# Single substitutions in a minibinder against a Rhodothermales RES domain-containing protein

The surface covered by the binder in this study, on a RES domain-containing protein from Rhodothermales, was formed by both helices and loops. The helices presented arginine and glutamate side chains alongside tyrosine, leucine and valine. The loops added a histidine-proline-tyrosine stretch and a segment in which aliphatic residues ran into a glutamate.

The target sequence was: MTAWRITQAQYQDTAFSGDGAKRYGGRFNSVGVPVVYTAESVALATLELLVRVNQRTHLNRYVRISVRFSRNHVTEPDPIPEGWDAHPYGPVSQSVGDEWTRSQRSLVLKVPSVIEPIESNYLINPLHPDYDMLEIGDPTLLQLDSRLLDD

The 82-residue minibinder started as: HNHKGGKGTGKEARRDELEARWVELHRERDTLLENFASTALRAGIPPSEEKRAELAELQRQLNAVQAKIEEVERQIAEVDAQ

Each variant carried one substitution and was compared with the parent sequence, meaning the best design up to that point. All structures and changes in binding described here were computed, and none was measured.

## E34Q

The substitution E34Q, in helix 1 of the binder, was predicted to be deleterious. It removed a negative charge while keeping the side chain about the same size. Neither the starting design nor the variant could be placed reliably on the target, so no contacts were available to explain the result.

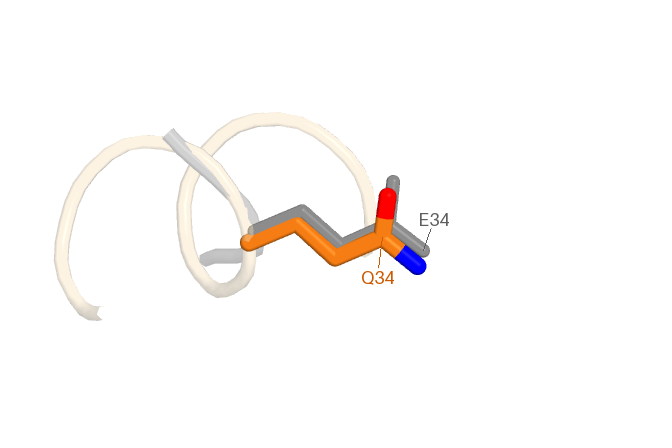
E34Q, with the old binder laid onto the new pose, the old side chain gray and the new one orange; target residues, blue in close-ups, are too distant to be drawn here. Here and below, any dashes link polar atoms that lie close in one sampled model; the text counts only contacts that most of the models share.

## D30A

The D30A variant was also less likely to bind, by the model. Alanine generally suits a helix better than aspartate, but it offers no charge or side-chain hydrogen bonds. With the binding mode uncertain both before and after this change in helix 1, the cause remained open.

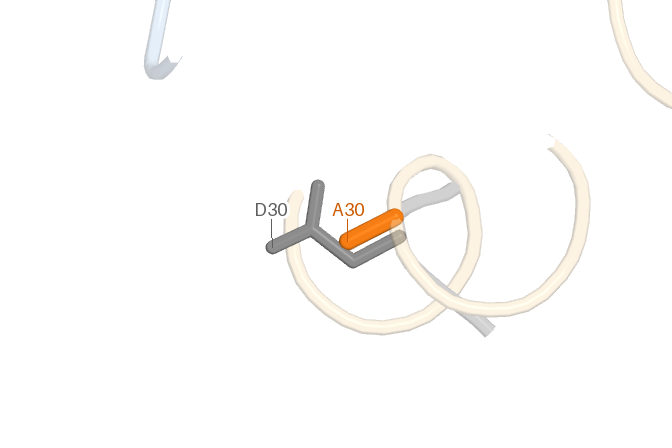
D30A, with the old binder laid onto the new pose and no target residue near enough to be drawn.

## R27L

R27L was expected to give a weaker binder than the starting design. It exchanged a long, positively charged side chain on helix 1 for a shorter hydrophobic one. Again there was no dependable complex to interpret, and the starting design remained the parent sequence.

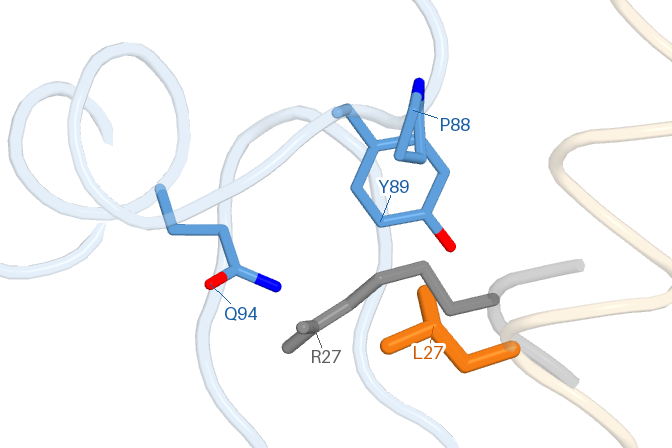
The binder's R27L substitution, shown with target residues P88, Y89 and Q94.

## L33V

With L33V, the design became more likely to bind, by the model. The binder now took up a well-defined position, in which V33 of helix 1 rested against target V51 and R52. Valine is shorter than leucine and may have let the binder approach this target helix more closely, although leucine had no reliable contacts for comparison. L33V was carried forward.

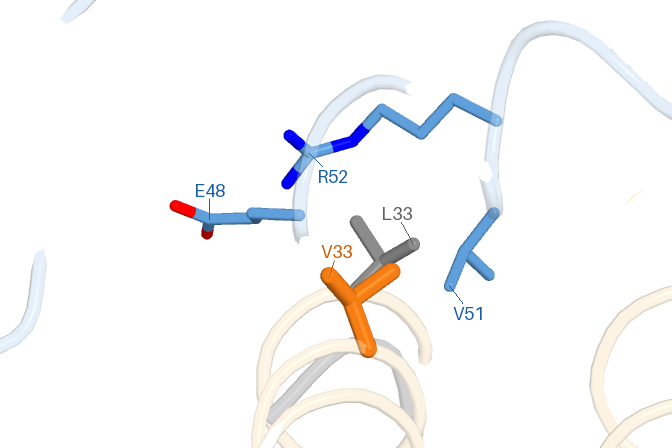
L33V beside target residues E48, V51 and R52.

## Q59H

In helix 2, Q59H was predicted to be deleterious. The glutamine had only grazed target V51 and Q55, and the histidine made no consistent contact. The binder also shifted, and its L41 lost contact with target E116. The cost may therefore have come from the repositioning more than from anything the glutamine supplied directly.

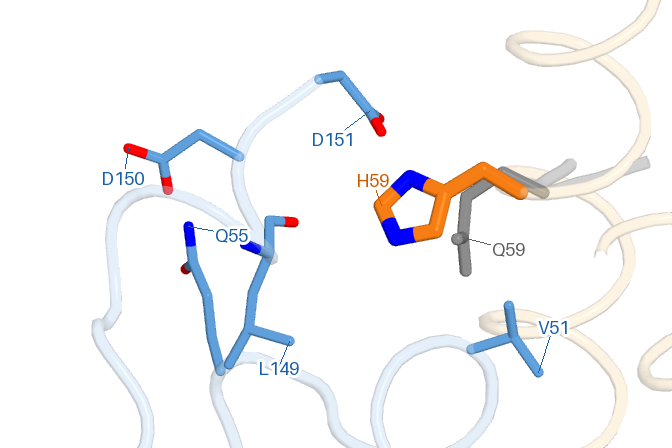
Q59H with target residues V51, Q55, L149, D150 and D151.

## R27E

The charge reversal R27E made the design far less likely to bind, by the model. In the parent sequence, binder R27 lay against target Y89, whereas the glutamate variant had no trustworthy placement. Arginine can interact favorably with an aromatic ring through its charge and long side chain, and a shorter, negative residue probably suited this loop poorly.

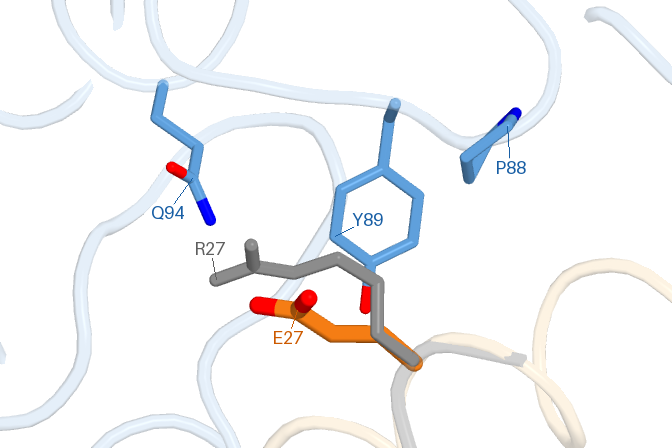
The binder's R27E variant laid onto the earlier design's pose, with target P88, Y89 and Q94.

## R27H

R27H was expected to yield a weaker binder. Histidine kept the packing against target Y89 and formed a hydrogen bond to its backbone, so the contacts did not account for the decline. One possibility was that histidine, being shorter and mostly uncharged, lacked the reach or positive charge of arginine.

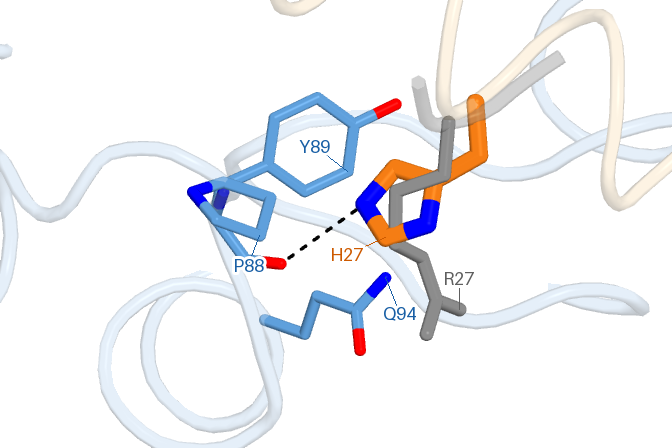
The binder's R27H substitution near target residues P88, Y89 and Q94.

## N35L

N35L, in helix 1, was predicted to be beneficial. Asparagine had made only glancing contact with target H87, while leucine packed against it, plausibly offering the ring a better nonpolar surface. Elsewhere, binder R27 gained contact with target P88 and binder S38 with target I115, although binder L41 drew away from target E116. N35L joined L33V in the parent sequence.

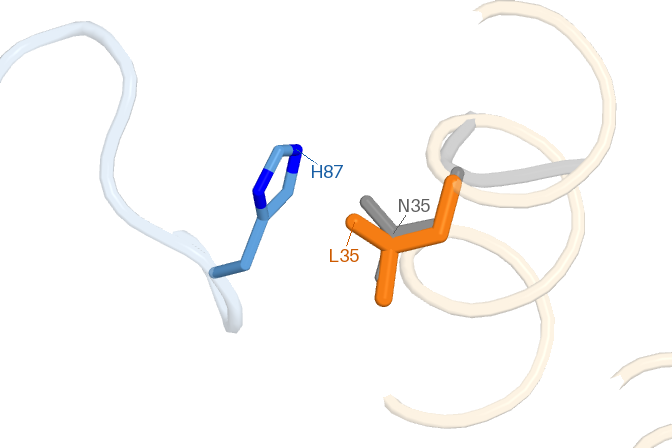
N35L next to target residue H87.

## V33G

The V33G variant was less likely to bind than its parent, by the model. Valine had been seated against target V51 and R52, but glycine scarcely reached V51. Binder E34 lost its packing with target I115, as did binder F36 with target V51, and the separation of the like charges of binder R29 and target R52 evidently did not compensate. Together with the leucine result, this suggested that position 33 needed a compact side chain; glycine may also have loosened the helix.

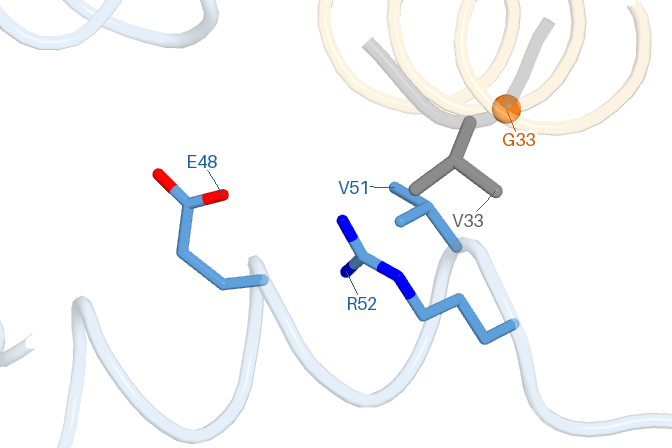
V33G with target residues E48, V51 and R52.

## F36I

F36I produced what was expected to be a stronger binder. Both phenylalanine and isoleucine at this helix 1 position lay against target V51, so the contacts alone did not distinguish them. The smaller, branched side chain may have fitted the valine more neatly than a flat ring. The parent sequence now carried L33V, N35L and F36I.

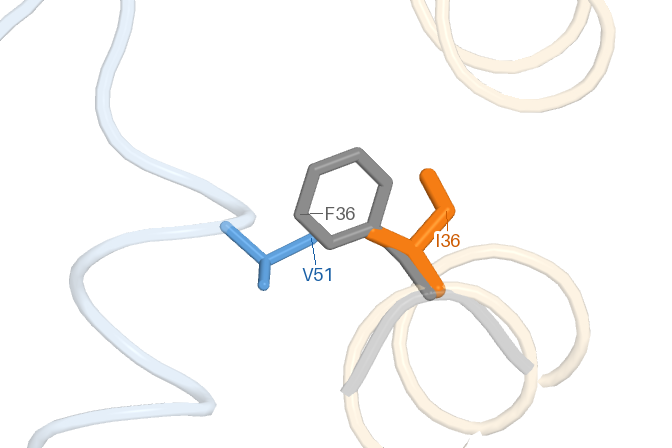
F36I beside target residue V51.

## R42F

R42F was predicted to be strongly deleterious. From helix 1, the arginine had donated a hydrogen bond to the backbone of target I115 and formed a salt bridge with target E116. A phenylalanine side chain can do neither, which probably explained why the variant no longer had a clear binding mode.

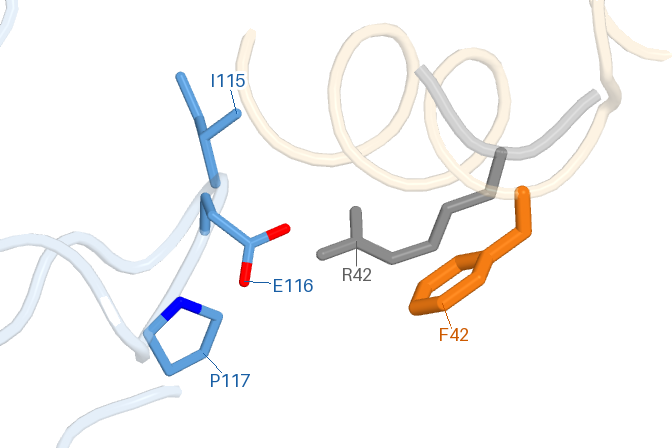
R42F laid onto the earlier design's pose, with target I115, E116 and P117.

## T31L

By the model, T31L left the design much less likely to bind. The threonine in helix 1 had nestled against target H87 and P88, and with leucine the binder could not be positioned with confidence. There may have been too little room against this loop for a larger residue, despite its greater hydrophobicity.

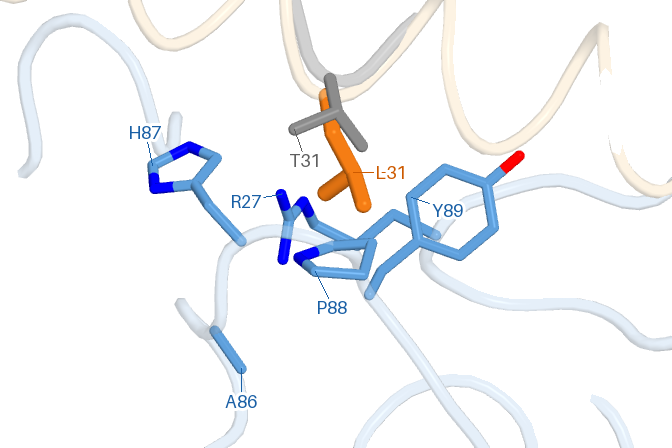
T31L laid onto the earlier design's pose, with target R27, A86, H87, P88 and Y89.

## L41Y

The L41Y variant was expected to be a far weaker binder. Leucine at this helix 1 position had packed against target L47; tyrosine kept that contact and also reached target E116. The contacts gave no evident reason for so large a decline, though a bulky ring with a polar tip may have fitted poorly there.

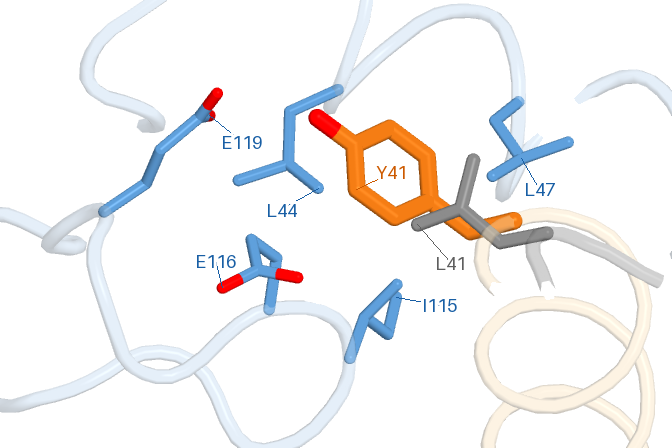
L41Y among target residues L44, L47, I115, E116 and E119.

## L41K

L41K was likewise predicted to be highly deleterious. The parent's contact between binder L41 and target L47 gave way to an uncertain complex. Lysine would have brought a charge up to an aliphatic surface, where the cost of shedding water was probably not repaid, even with target E116 in the vicinity.

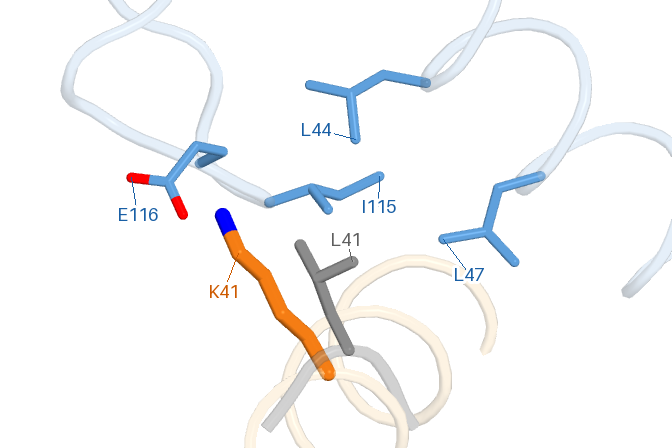
L41K laid onto the earlier design's pose, with target L44, L47, I115 and E116.

## W22L

W22L made binding more likely, by the model. Tryptophan in helix 1 had lain against target R23 and Y24, and leucine retained only Y24. However, binder E19 gained a salt bridge with target R23, binder R29 packed against target R52, and binder Q66 hydrogen-bonded to the backbone of that same arginine. A salt bridge between binder E70 and target R56 was lost. Removing the bulky ring may have let the wider interface settle, and W22L was added to the parent sequence.

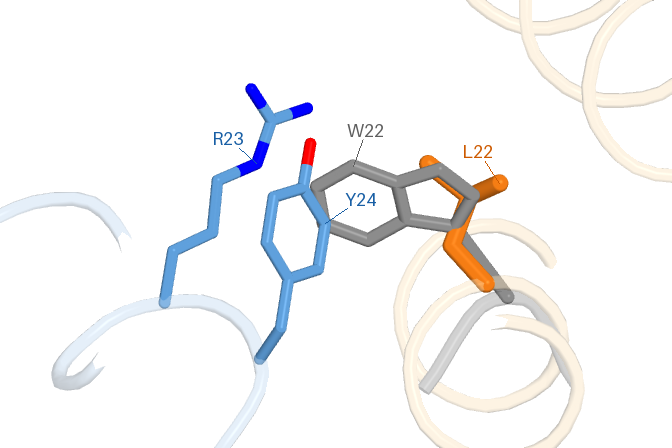
W22L with target residues R23 and Y24.

## S38K

S38K was predicted to be roughly neutral. Like the serine, lysine at this helix 1 position touched target I115, and it added a hydrogen bond to target H87. That bond may have been offset by the cost of ordering a flexible, charged side chain. Serine was retained.

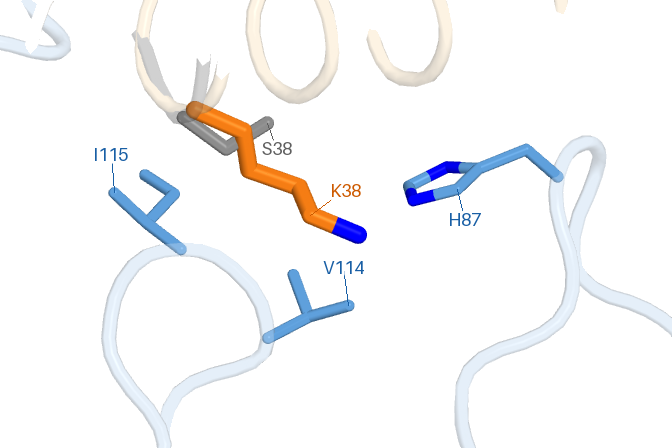
S38K near target residues H87, V114 and I115.

## L41A

A much weaker binder was expected from L41A. Alanine was probably too short to reach target L47 as leucine had, and the variant found no well-defined position. Since tyrosine and lysine had also fared badly, the site appeared to select for both intermediate size and aliphatic character.

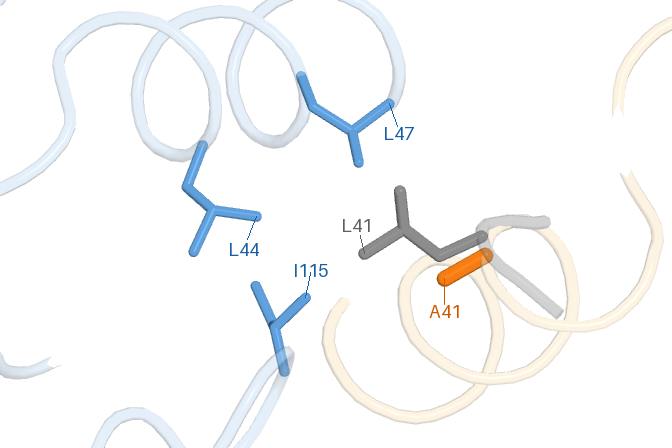
L41A laid onto the earlier design's pose, with target L44, L47 and I115.

## R42A

The R42A variant was far less likely to bind, by the model. Truncation removed the group that had bonded to the target's I115 backbone and paired with its E116, and the binder's placement became unreliable. Similar results with a small and a large nonpolar residue pointed to arginine's polar interactions as the likely requirement.

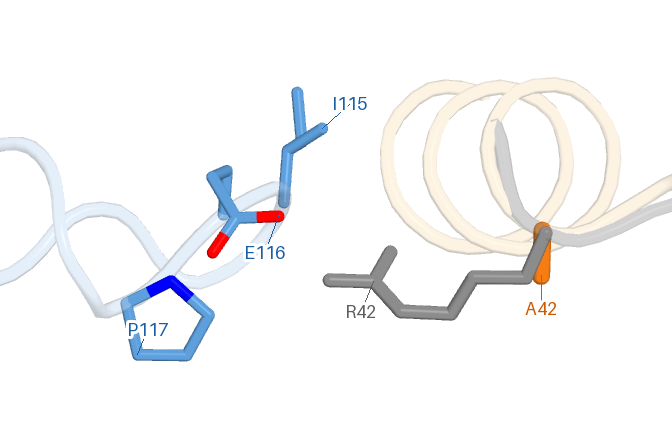
R42A laid onto the earlier design's pose, with target I115, E116 and P117.

## R27K

The predicted effect of R27K was essentially neutral. Lysine reproduced the contacts that arginine made in the current parent sequence, packing against target P88 and Y89 and hydrogen-bonding to the Y89 backbone. Set against the earlier leucine, glutamate and histidine variants, this suggested a preference for a long, positive side chain. The substitution was not carried forward.

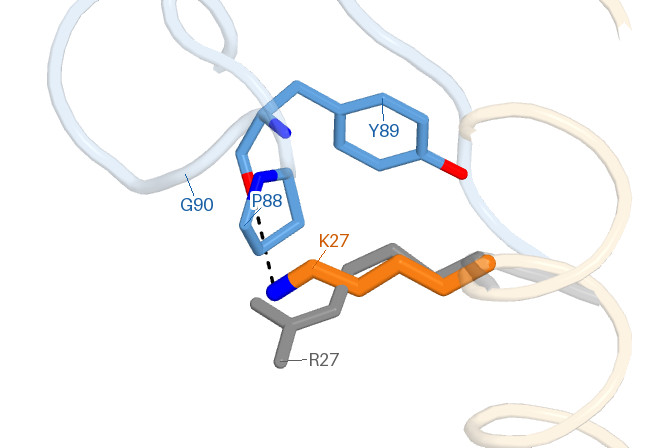
The binder's R27K substitution with target residues P88, Y89 and G90.

## The final design and the preferences of the target

The best design combined W22L, L33V, N35L and F36I. It had a confidently modelled interface and was expected to be a far stronger binder than the starting design.

Its sequence was: HNHKGGKGTGKEARRDELEARLVELHRERDTLVELIASTALRAGIPPSEEKRAELAELQRQLNAVQAKIEEVERQIAEVDAQ

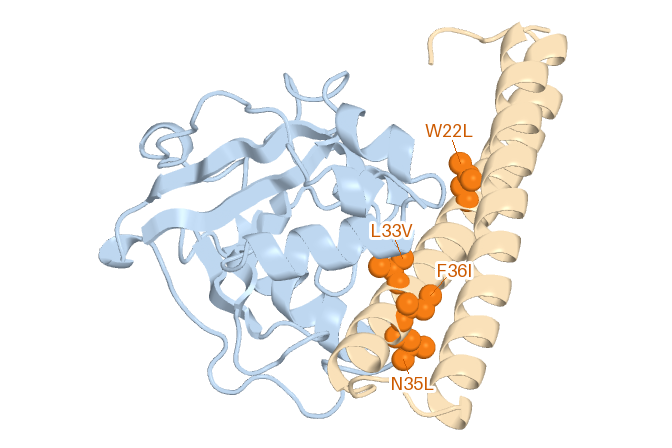
The whole final complex, with the target pale blue, the binder pale orange and the side chains that differ from the start as orange spheres.

Helix 1 carried most of the interface, with support from L62 and Q66 of helix 2 at target V51 and R52. The predictions favored aliphatic side chains of moderate size along helix 1: valine at 33 against target E48, V51 and R52, isoleucine at 36 against target V51, and leucines at 22, 35 and 41 against target Y24, H87 and L47, respectively.

Facing the target's loops, they favored arginine at binder position 42 for target I115 and E116, a small residue such as threonine at 31 for target H87 and P88, and arginine or lysine at 27 for target P88 and Y89. Position 38 accepted serine or lysine. Binder D30 and E34 also appeared worth keeping, as in the final complex the former hydrogen-bonded to target Y89 and the latter formed a salt bridge with target R27, although both were varied only in the starting design.

The predictions argued most strongly against a nonpolar residue at binder position 42, a negative charge at 27, a larger residue such as leucine at 31, and an aromatic, positively charged or very small side chain at 41. Glycine at 33 and histidine at 27 or 59 were also disfavored. Overall, they favored a helix whose hydrophobic side chains were matched in size to the target surface, with long basic residues retained where it met the loops.